# Designing a minibinder against an *Intestinibacter* DNA methylase

The target is an N-6 DNA methylase from *Intestinibacter* sp., possibly a single domain of it: MKLSEEVKNKIIEILDSQEFKSNLYEGLTEEKRKELGQFYTPGKLCIQMIEKFDCDSLSNKNILDPTCGSGNLLIACLIAGADSDKLFGNEYDSIAVDLCRKRLNRCCDILNKPHIKDYQIHQGNALGKWCLTDFSEEYLTKFDPQYIDDENYINNKQKQVSLF

The starting binder has 83 residues: MKDLKEILDKIDNAEELEELLKKKQVYKDENGKVRDVVNYNPIKFSEETAKKIKDMLRRLYEFSKEKDFLIVMVIGKSLVRIN

Predicted structure:
């Protein structure tokens, strides 16, 4: 897909700002700030990834980053027009998970979009079965009651888990 | 051959997986300098780790096809798109 110059400039402005870099929250050790900075995906790289999608819009698209870190790719998708309730992430580092939720919600405030729910960002090992289980029946039904009554959704989640 | 599943089925060892994931992206920074995507050192995988990564990518590919998900990620500081 092709992003407008306005959207690209906003992605770079937000993600490359000091507020959104690894210095976002107080209470982090210097070692943790350095670690988070080493894995920080620059806004220009996020744009390159998004423009490689074979779709014309991110609206109404479910988007998953199974190694999301503090959330840069998901944040870039949100700025590029993704719906905040359709962004999902997994990350092993519990501090990065907390930052991902906070940084996404800060971006939601800037864009005047609803905050994400905590279950949208899961803590887990990407090399395990987390991605099939965490976006399956148990996790979604715990935080969104409408999924309890959707038998088509439940059957599709069970089918996906069994393909591996 | 662009189907990620078909590509993963042909990868037999850690070195072949590393070559798949080493595709570099370049961009110009705010000073006009050309930068590597990650300015990262290449990641070496054990055969056990490479198998786990291959299995994870296959599961994510099947998940994306059946649930209509867009999947985007960084593995070993390489950008990976699935779809």
């Amino acid at each position: 897909m092709k992003l407008s110059e306005e959207v690209k400039n906003k992605i770079i402005e937000i993600l490359d700002s000091q507020e959104f870099k690894s210095n976002l929250y107080e209470g982090l050790t210097e070692e943790k700030r350095k670690e988070l900075g080493q894995f920080y995906t620059p806004g220009k790289l996020c744009i390159q990834m998004i423009e490689k999608f074979d779709c014309d819009s991110l609206s109404n698209k479910n988007i998953l980053d199974p190694t999301c870190g503090s959330g840069n790719l998901l944040i870039a998708c949100l700025i590029a027009g993704a719906d905040s309730d359709k962004l999902f992430g997994n990350e092993y580092d519990s501090i990065a998970v907390d930052l991902c939720r906070k940084r996404l919600n800060r971006c939601c405030d800037i864009l005047n979009k609803p905050h994400i729910k905590d279950y949208q960002i899961h803590q887990g090992n990407a090399l395990g079965k987390w991605c099939l289980t965490d976006f399956s029946e148990e996790y979604l039904t715990k935080f969104d009651p409408q999924y309890i009554d959707d038998e088509n959704y439940i059957n599709n989640k069970q089918k996906q888990v069994s393909l591996f | 051959m662009k189907d990620l599943k078909e590509i993963l089925d042909k990868i037999d060892n850690a070195e072949e997986l590393e070559e798949l994931l080493k595709k570099k992206q370049v961009y110009k920074d705010e000073n006009g300098k050309v930068r590597d995507v990650v300015n990262y050192n290449p990641i070496k995988f054990s055969e056990e780790t490479a198998k786990k990564i291959k299995d994870m990518l296959r599961r994510l590919y099947e998940f994306s096809k059946e649930k209509d998900f867009l999947i985007v990620m960084v593995i070993g500081k390489s950008l990976v798109r699935i779809n």

At the site, the binder's strand 3 pairs with the target's strand at Leu64 and reaches the target's Met49 and Phe53. The binder's helix 3 lies along the target's Pro66, Leu127 and Leu132.

Nothing here is measured: all structures and binding outcomes are computational, predicted by a model. Each candidate adds mutations to the parent, the best binder so far.

## Helix 3 and the C-terminal end

Against the starting parent, R58W/R59S/L60M/M73S likely loses heavily on binding. In the parent, Leu60 and Met73 both rest on the target's Pro66. The candidate cannot be placed reliably, so its contacts are unknown and no single mutation can be blamed.

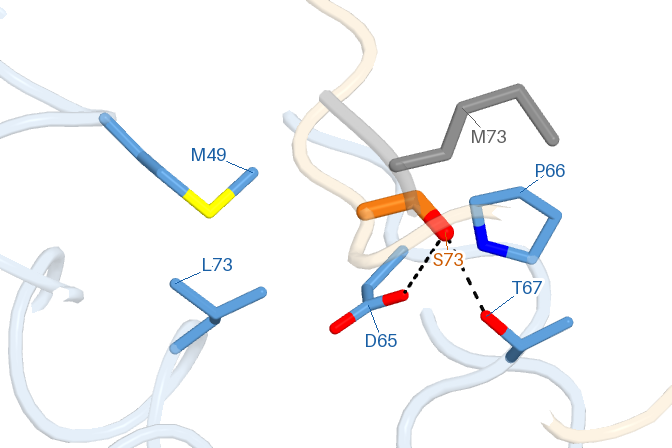
M73S near the target's Pro66 and Thr67, with the old side chain gray, the new one orange and target residues blue. The close-ups each come from a single predicted structure, whose polar contacts are dashed; some don't hold up in repeat predictions, and the text doesn't count them.

For E62D, computed binding is essentially unaltered, and the parent stays. Neither acidic side chain holds a steady contact from this helix 3 position, which probably makes the shortening harmless.

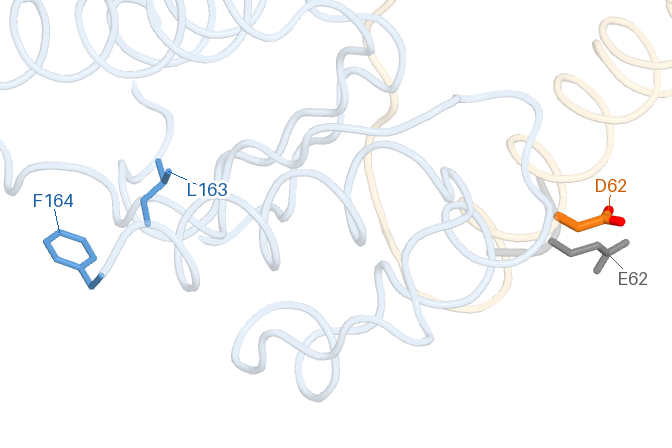
E62D with the target's Leu163 and Phe164.

With N83Q, binding probably improves, and this candidate becomes the parent. The binder's terminal Asn83 makes no lasting contact, whereas glutamine meets the target's Phe53 and Asp54 and hydrogen-bonds to the latter's backbone. The extra methylene plausibly supplies the reach.

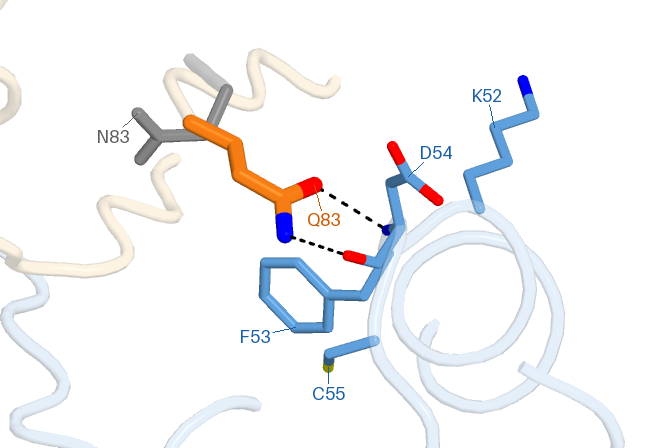
N83Q with the target's Phe53 and Asp54.

## Strands 2 and 3

N39Y/V72I likely beats the parent on binding by a wide margin, and replaces it. On strand 2, an unengaged asparagine becomes a tyrosine lying against the target's Leu45 and Met49. On strand 3, isoleucine keeps valine's backbone pairing and adds the target's Ile50 and Cys77, while losing its Asp65. Both mutations plausibly cover more hydrophobic surface, but the pose shifts and their contributions cannot be separated.

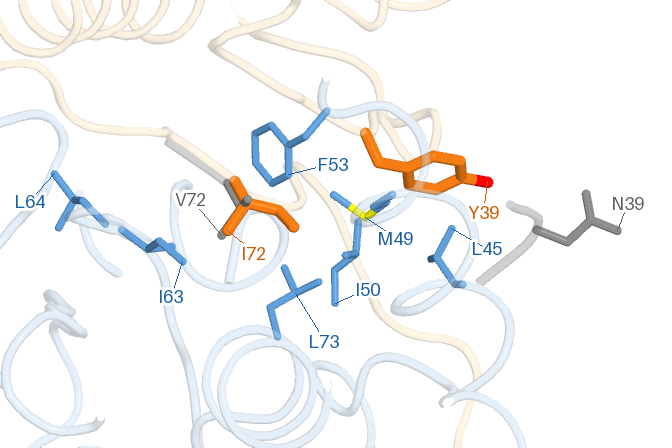
N39Y/V72I with the target's Leu45, Met49, Ile50 and Phe53.

For L70I/I82L, computed binding is about the same, so neither mutation is kept. Binder position 70 retains its strand pairing but lets go of the target's Lys61. Position 82, in the tail, trades the target's Lys21, Leu36, Gly37 and Tyr40 for its Tyr92 and Asn125.

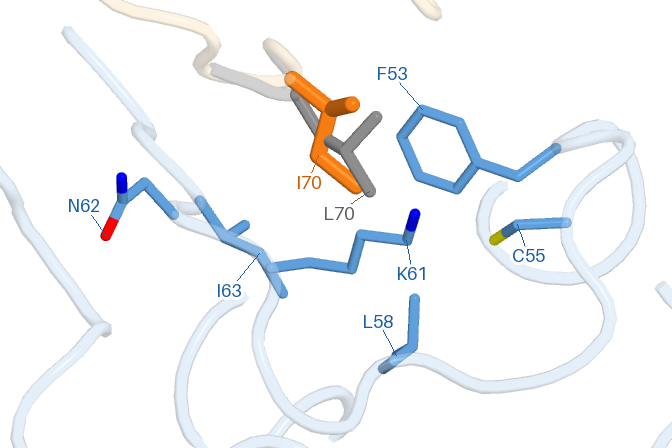
L70I with the target's Phe53, Lys61 and Ile63.

With V74T, binding probably deteriorates sharply, and the parent stands. This strand 3 residue keeps its backbone hydrogen bond to the target's Thr67 but loses the target's Met49 as the pose shifts. Threonine swaps one of valine's methyls for a hydroxyl, which presumably suits these nonpolar surroundings poorly.

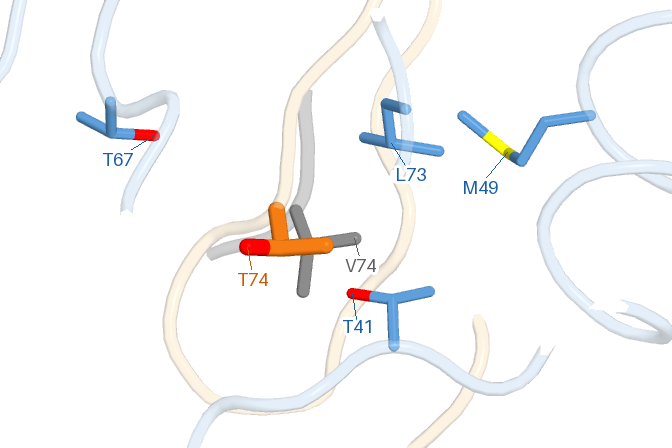
V74T with the target's Met49 and Thr67.

## Helix 3 and the neighbouring strands

R35L/F63A likely loses badly to the parent on binding. On helix 3, Phe63 spans the target's Leu64, Leu132, Thr133 and Phe135, while alanine only grazes Thr133. Losing the ring is the probable cause, though the pose shifts and strand 2 also gives up Arg35's faint contact with the target's Phe53.

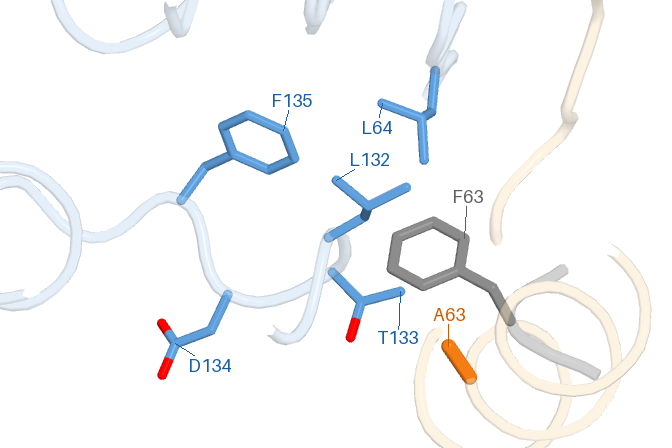
F63A with the target's Leu64, Leu132 and Phe135.

For I71M, computed binding hardly changes, and the mutation is dropped. On strand 3, isoleucine touches the target's Leu64 and methionine its Pro66 instead, apparently an even hydrophobic exchange.

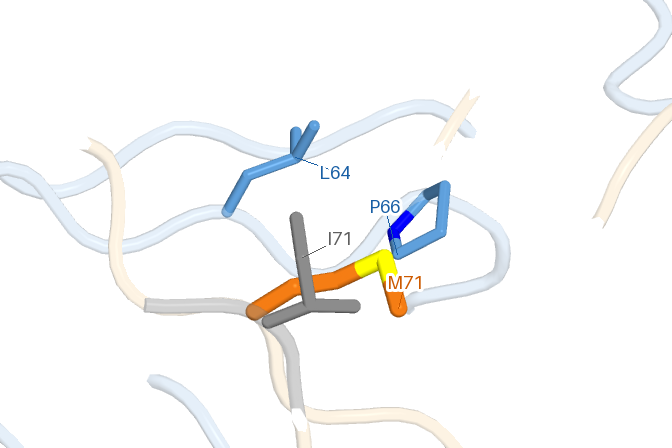
I71M with the target's Leu64 and Pro66.

With F63I, binding probably persists unchanged, and the parent keeps Phe63. Of the ring's target partners, isoleucine retains only Leu132. This suggests that a sizeable hydrophobic side chain is enough here, aromatic or not.

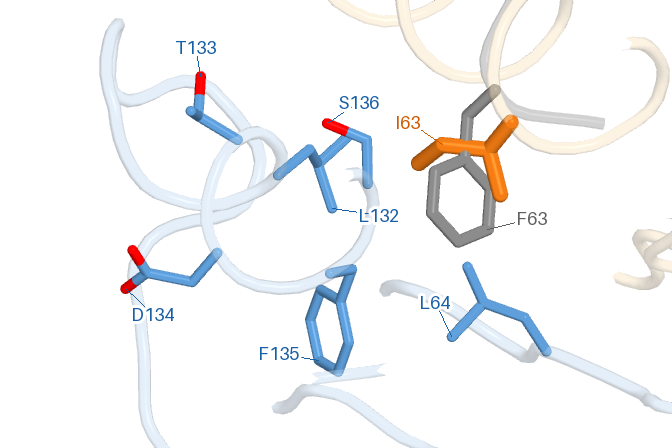
F63I with the target's Leu64, Leu132 and Phe135.

Against the parent, R59N likely loses on binding and is set aside. From helix 3, Arg59 hydrogen-bonds to the target's backbone at Ala126 and Gly128. Asparagine merely brushes that loop, presumably being too short to make those bonds.

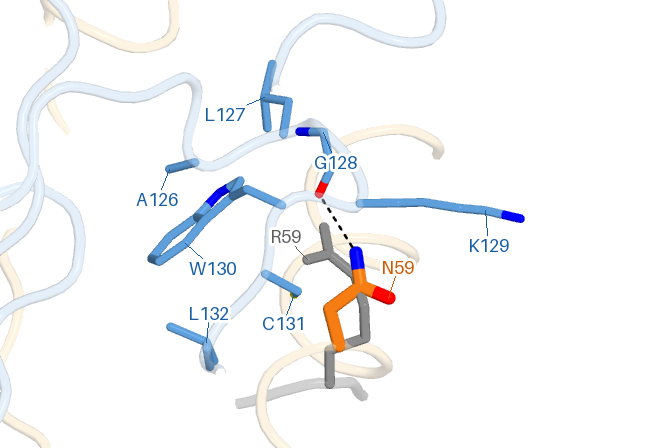
R59N with the target's loop from Ala126 to Leu132.

## The loops and adjoining strands

For F69Y, computed binding is much weaker, so it is not kept. Just before strand 3, Phe69 nestles among the target's Asn62, Ile63, Leu64 and Phe88. Tyrosine loses Ile63, and some binder contacts elsewhere lapse. The added hydroxyl may fit poorly in this largely nonpolar niche.

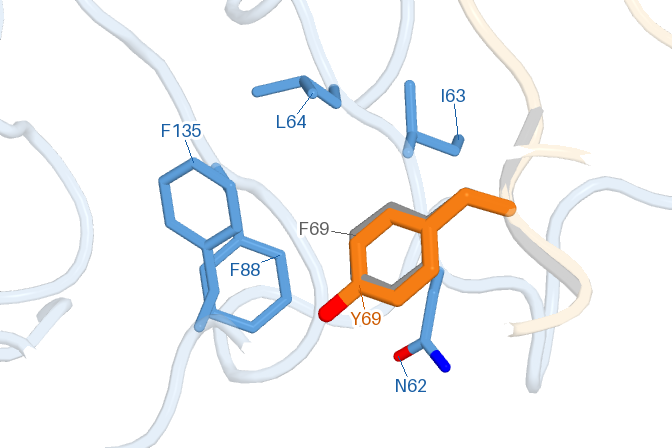
F69Y with the target's Asn62, Ile63, Leu64 and Phe88.

With V37W/R81F, binding probably deteriorates greatly, leaving the parent in place. Val37 on strand 2 sits against the target's Met49, Lys52 and Phe53, but tryptophan finds no steady partner. In the shifted pose, the tail's Phe81 takes that patch, which arginine does not occupy in the parent. Tryptophan may be too bulky, although neither mutation is tested alone.

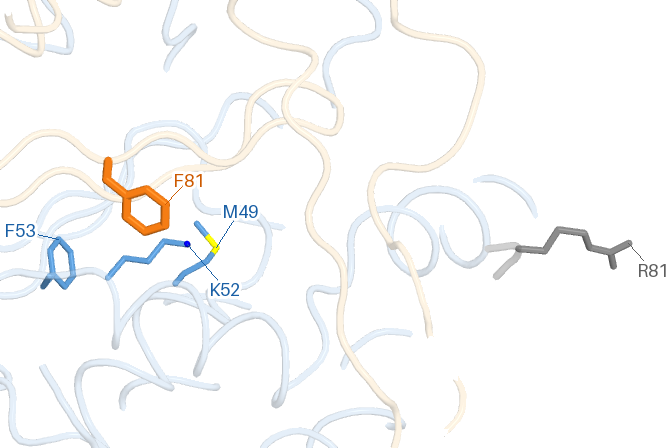
R81F with the target's Met49, Lys52 and Phe53, the old binder laid onto the new pose.

F69H/I71V likely falls far behind the parent on binding. Of Phe69's target partners, histidine keeps only Asn62, and valine on strand 3 just skims the target's Leu64, which isoleucine contacts well. The pose shifts, and either the more polar ring or the smaller side chain could be responsible.

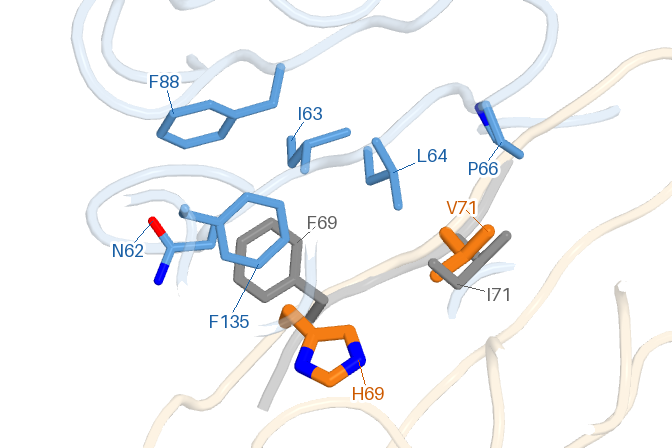
F69H/I71V with the target's Asn62, Leu64 and Phe88.

For I43L, computed binding is weaker, and the parent stays. In a binder loop, Ile43 touches Leu163 near the target's C-terminus, while leucine makes no lasting contact. The two are isomers, so shape probably matters here.

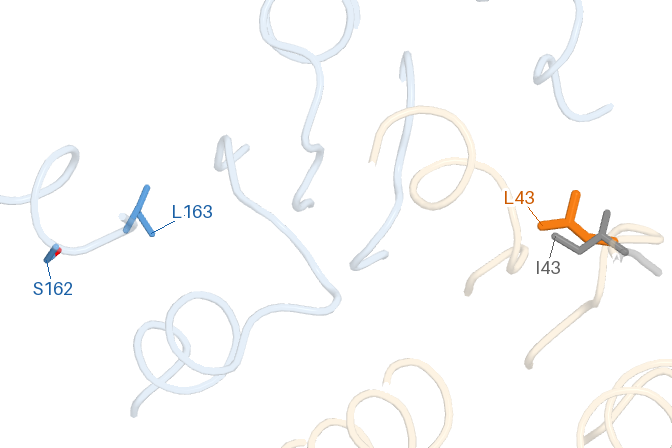
I43L with the target's Ser162 and Leu163.

With R59A/L60V/L70P/V80I, binding probably deteriorates severely, in a different pose, and nothing is carried forward. Alanine lacks Arg59's hydrogen bonds, Val60 loses the target's Pro66, and position 80 loses the target's Pro42. Pro70 no longer pairs with the target's Leu64. Proline has no backbone NH and may disrupt strand 3, but it is only one suspect.

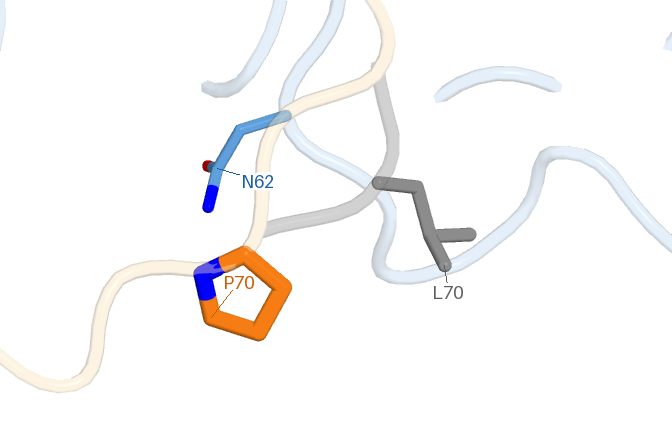
L70P with the target's Asn62, the old binder laid onto the new pose.

Q25M/L70I/G76P/I82L likely wins on binding and becomes the parent. Binder position 25 remains peripheral, and Ile70 keeps the strand pairing. Pro76 trades glycine's backbone bond with the target's Leu163 for contact with its Phe39. As the pose shifts, Leu82 moves to the target's Thr67 and Leu127 and pairs with its Ala126 backbone, while Arg81 forms a salt bridge to the target's Glu91. Since L70I/I82L alone is a predicted tie, the gain seems to need Q25M, G76P or both.

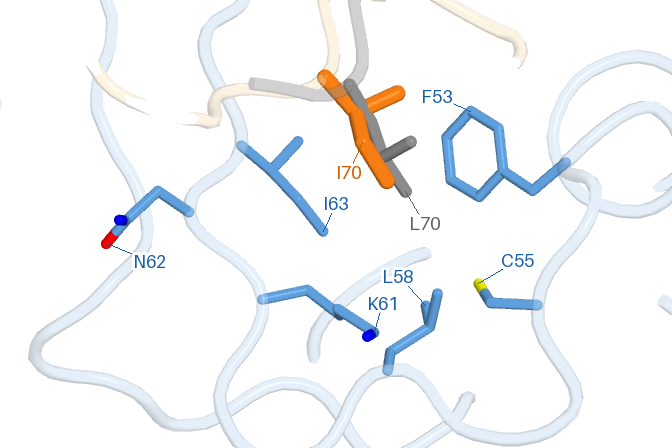
L70I with the target's Phe53, Asn62 and Ile63.

For F69G, computed binding is far weaker, and Phe69 stays. Glycine leaves the target's Ile63, Leu64 and Phe88 and scarcely reaches its Asn62. The pose shifts, and the binder's tail loses the target's Phe39. The ring appears to act as an anchor.

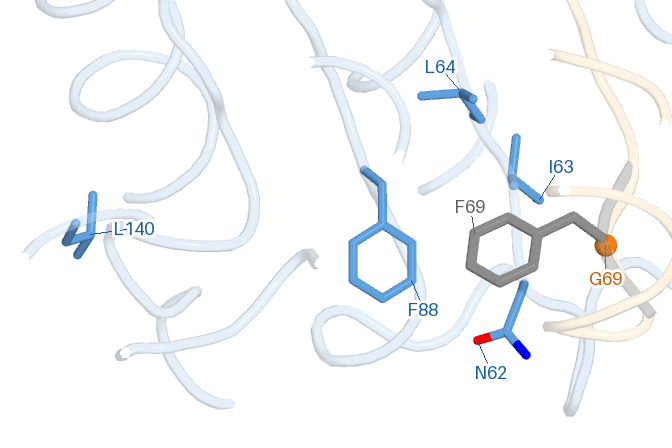
F69G with the target's Asn62, Ile63, Leu64 and Phe88.

With K33Y/K77L, binding probably deteriorates steeply, so the parent is retained. Both loop lysines have only glancing contacts, whereas Tyr33 settles against the target's Asp54 and Leu77 against its Phe39. Elsewhere, binder residues 69, 71 and 81 lose some contact. The contacts do not readily explain so large a drop.

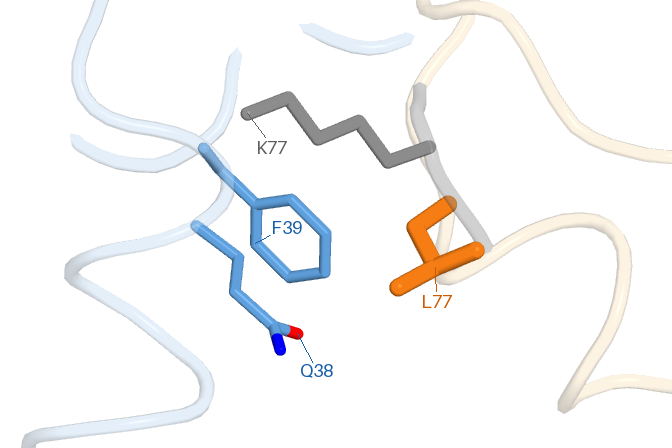
K77L with the target's Gln38 and Phe39.

## The whole interface

The best design carries Q25M/N39Y/L70I/V72I/G76P/I82L/N83Q and is predicted to bind far better than the start, with a confidently modelled interface: MKDLKEILDKIDNAEELEELLKKKMVYKDENGKVRDVVYYNPIKFSEETAKKIKDMLRRLYEFSKEKDFIIIMVIPKSLVRLQ

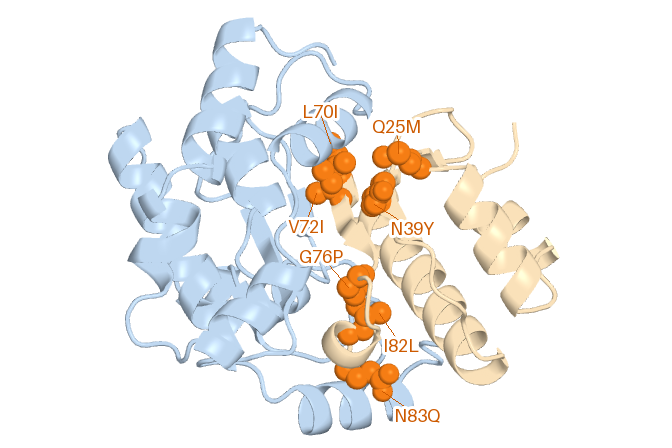
The final complex, target in pale blue and binder in pale orange, with side chains that differ from the start as orange spheres.

## What this target wants

The predictions favor a binder strand that pairs, through positions 70 and 72, with the backbone of the target's Asn62 and Leu64. Around it they favor nonpolar side chains: Phe69 against the target's Leu64 and Phe88, and Val37, Ile72, Val74 and the ring of Tyr39 around the target's Met49.

On helix 3, they favor a sizeable hydrophobic residue at 63 for the target's Leu132, and Arg59 reaching the backbone near the target's Gly128. In the tail, Pro76 meets the target's Phe39, Arg81 its Glu35, Glu91 and Asp93, and Leu82 and Gln83 its Leu127, though these final contacts are not tested individually.

The predictions disfavor tyrosine or glycine at binder position 69, threonine at 74, asparagine at 59 and leucine at 43. On weaker evidence from combined mutations, they also argue against histidine at 69, alanine at 63, proline at 70, tryptophan at 37, and replacing the lysines at 33 and 77 together with tyrosine and leucine.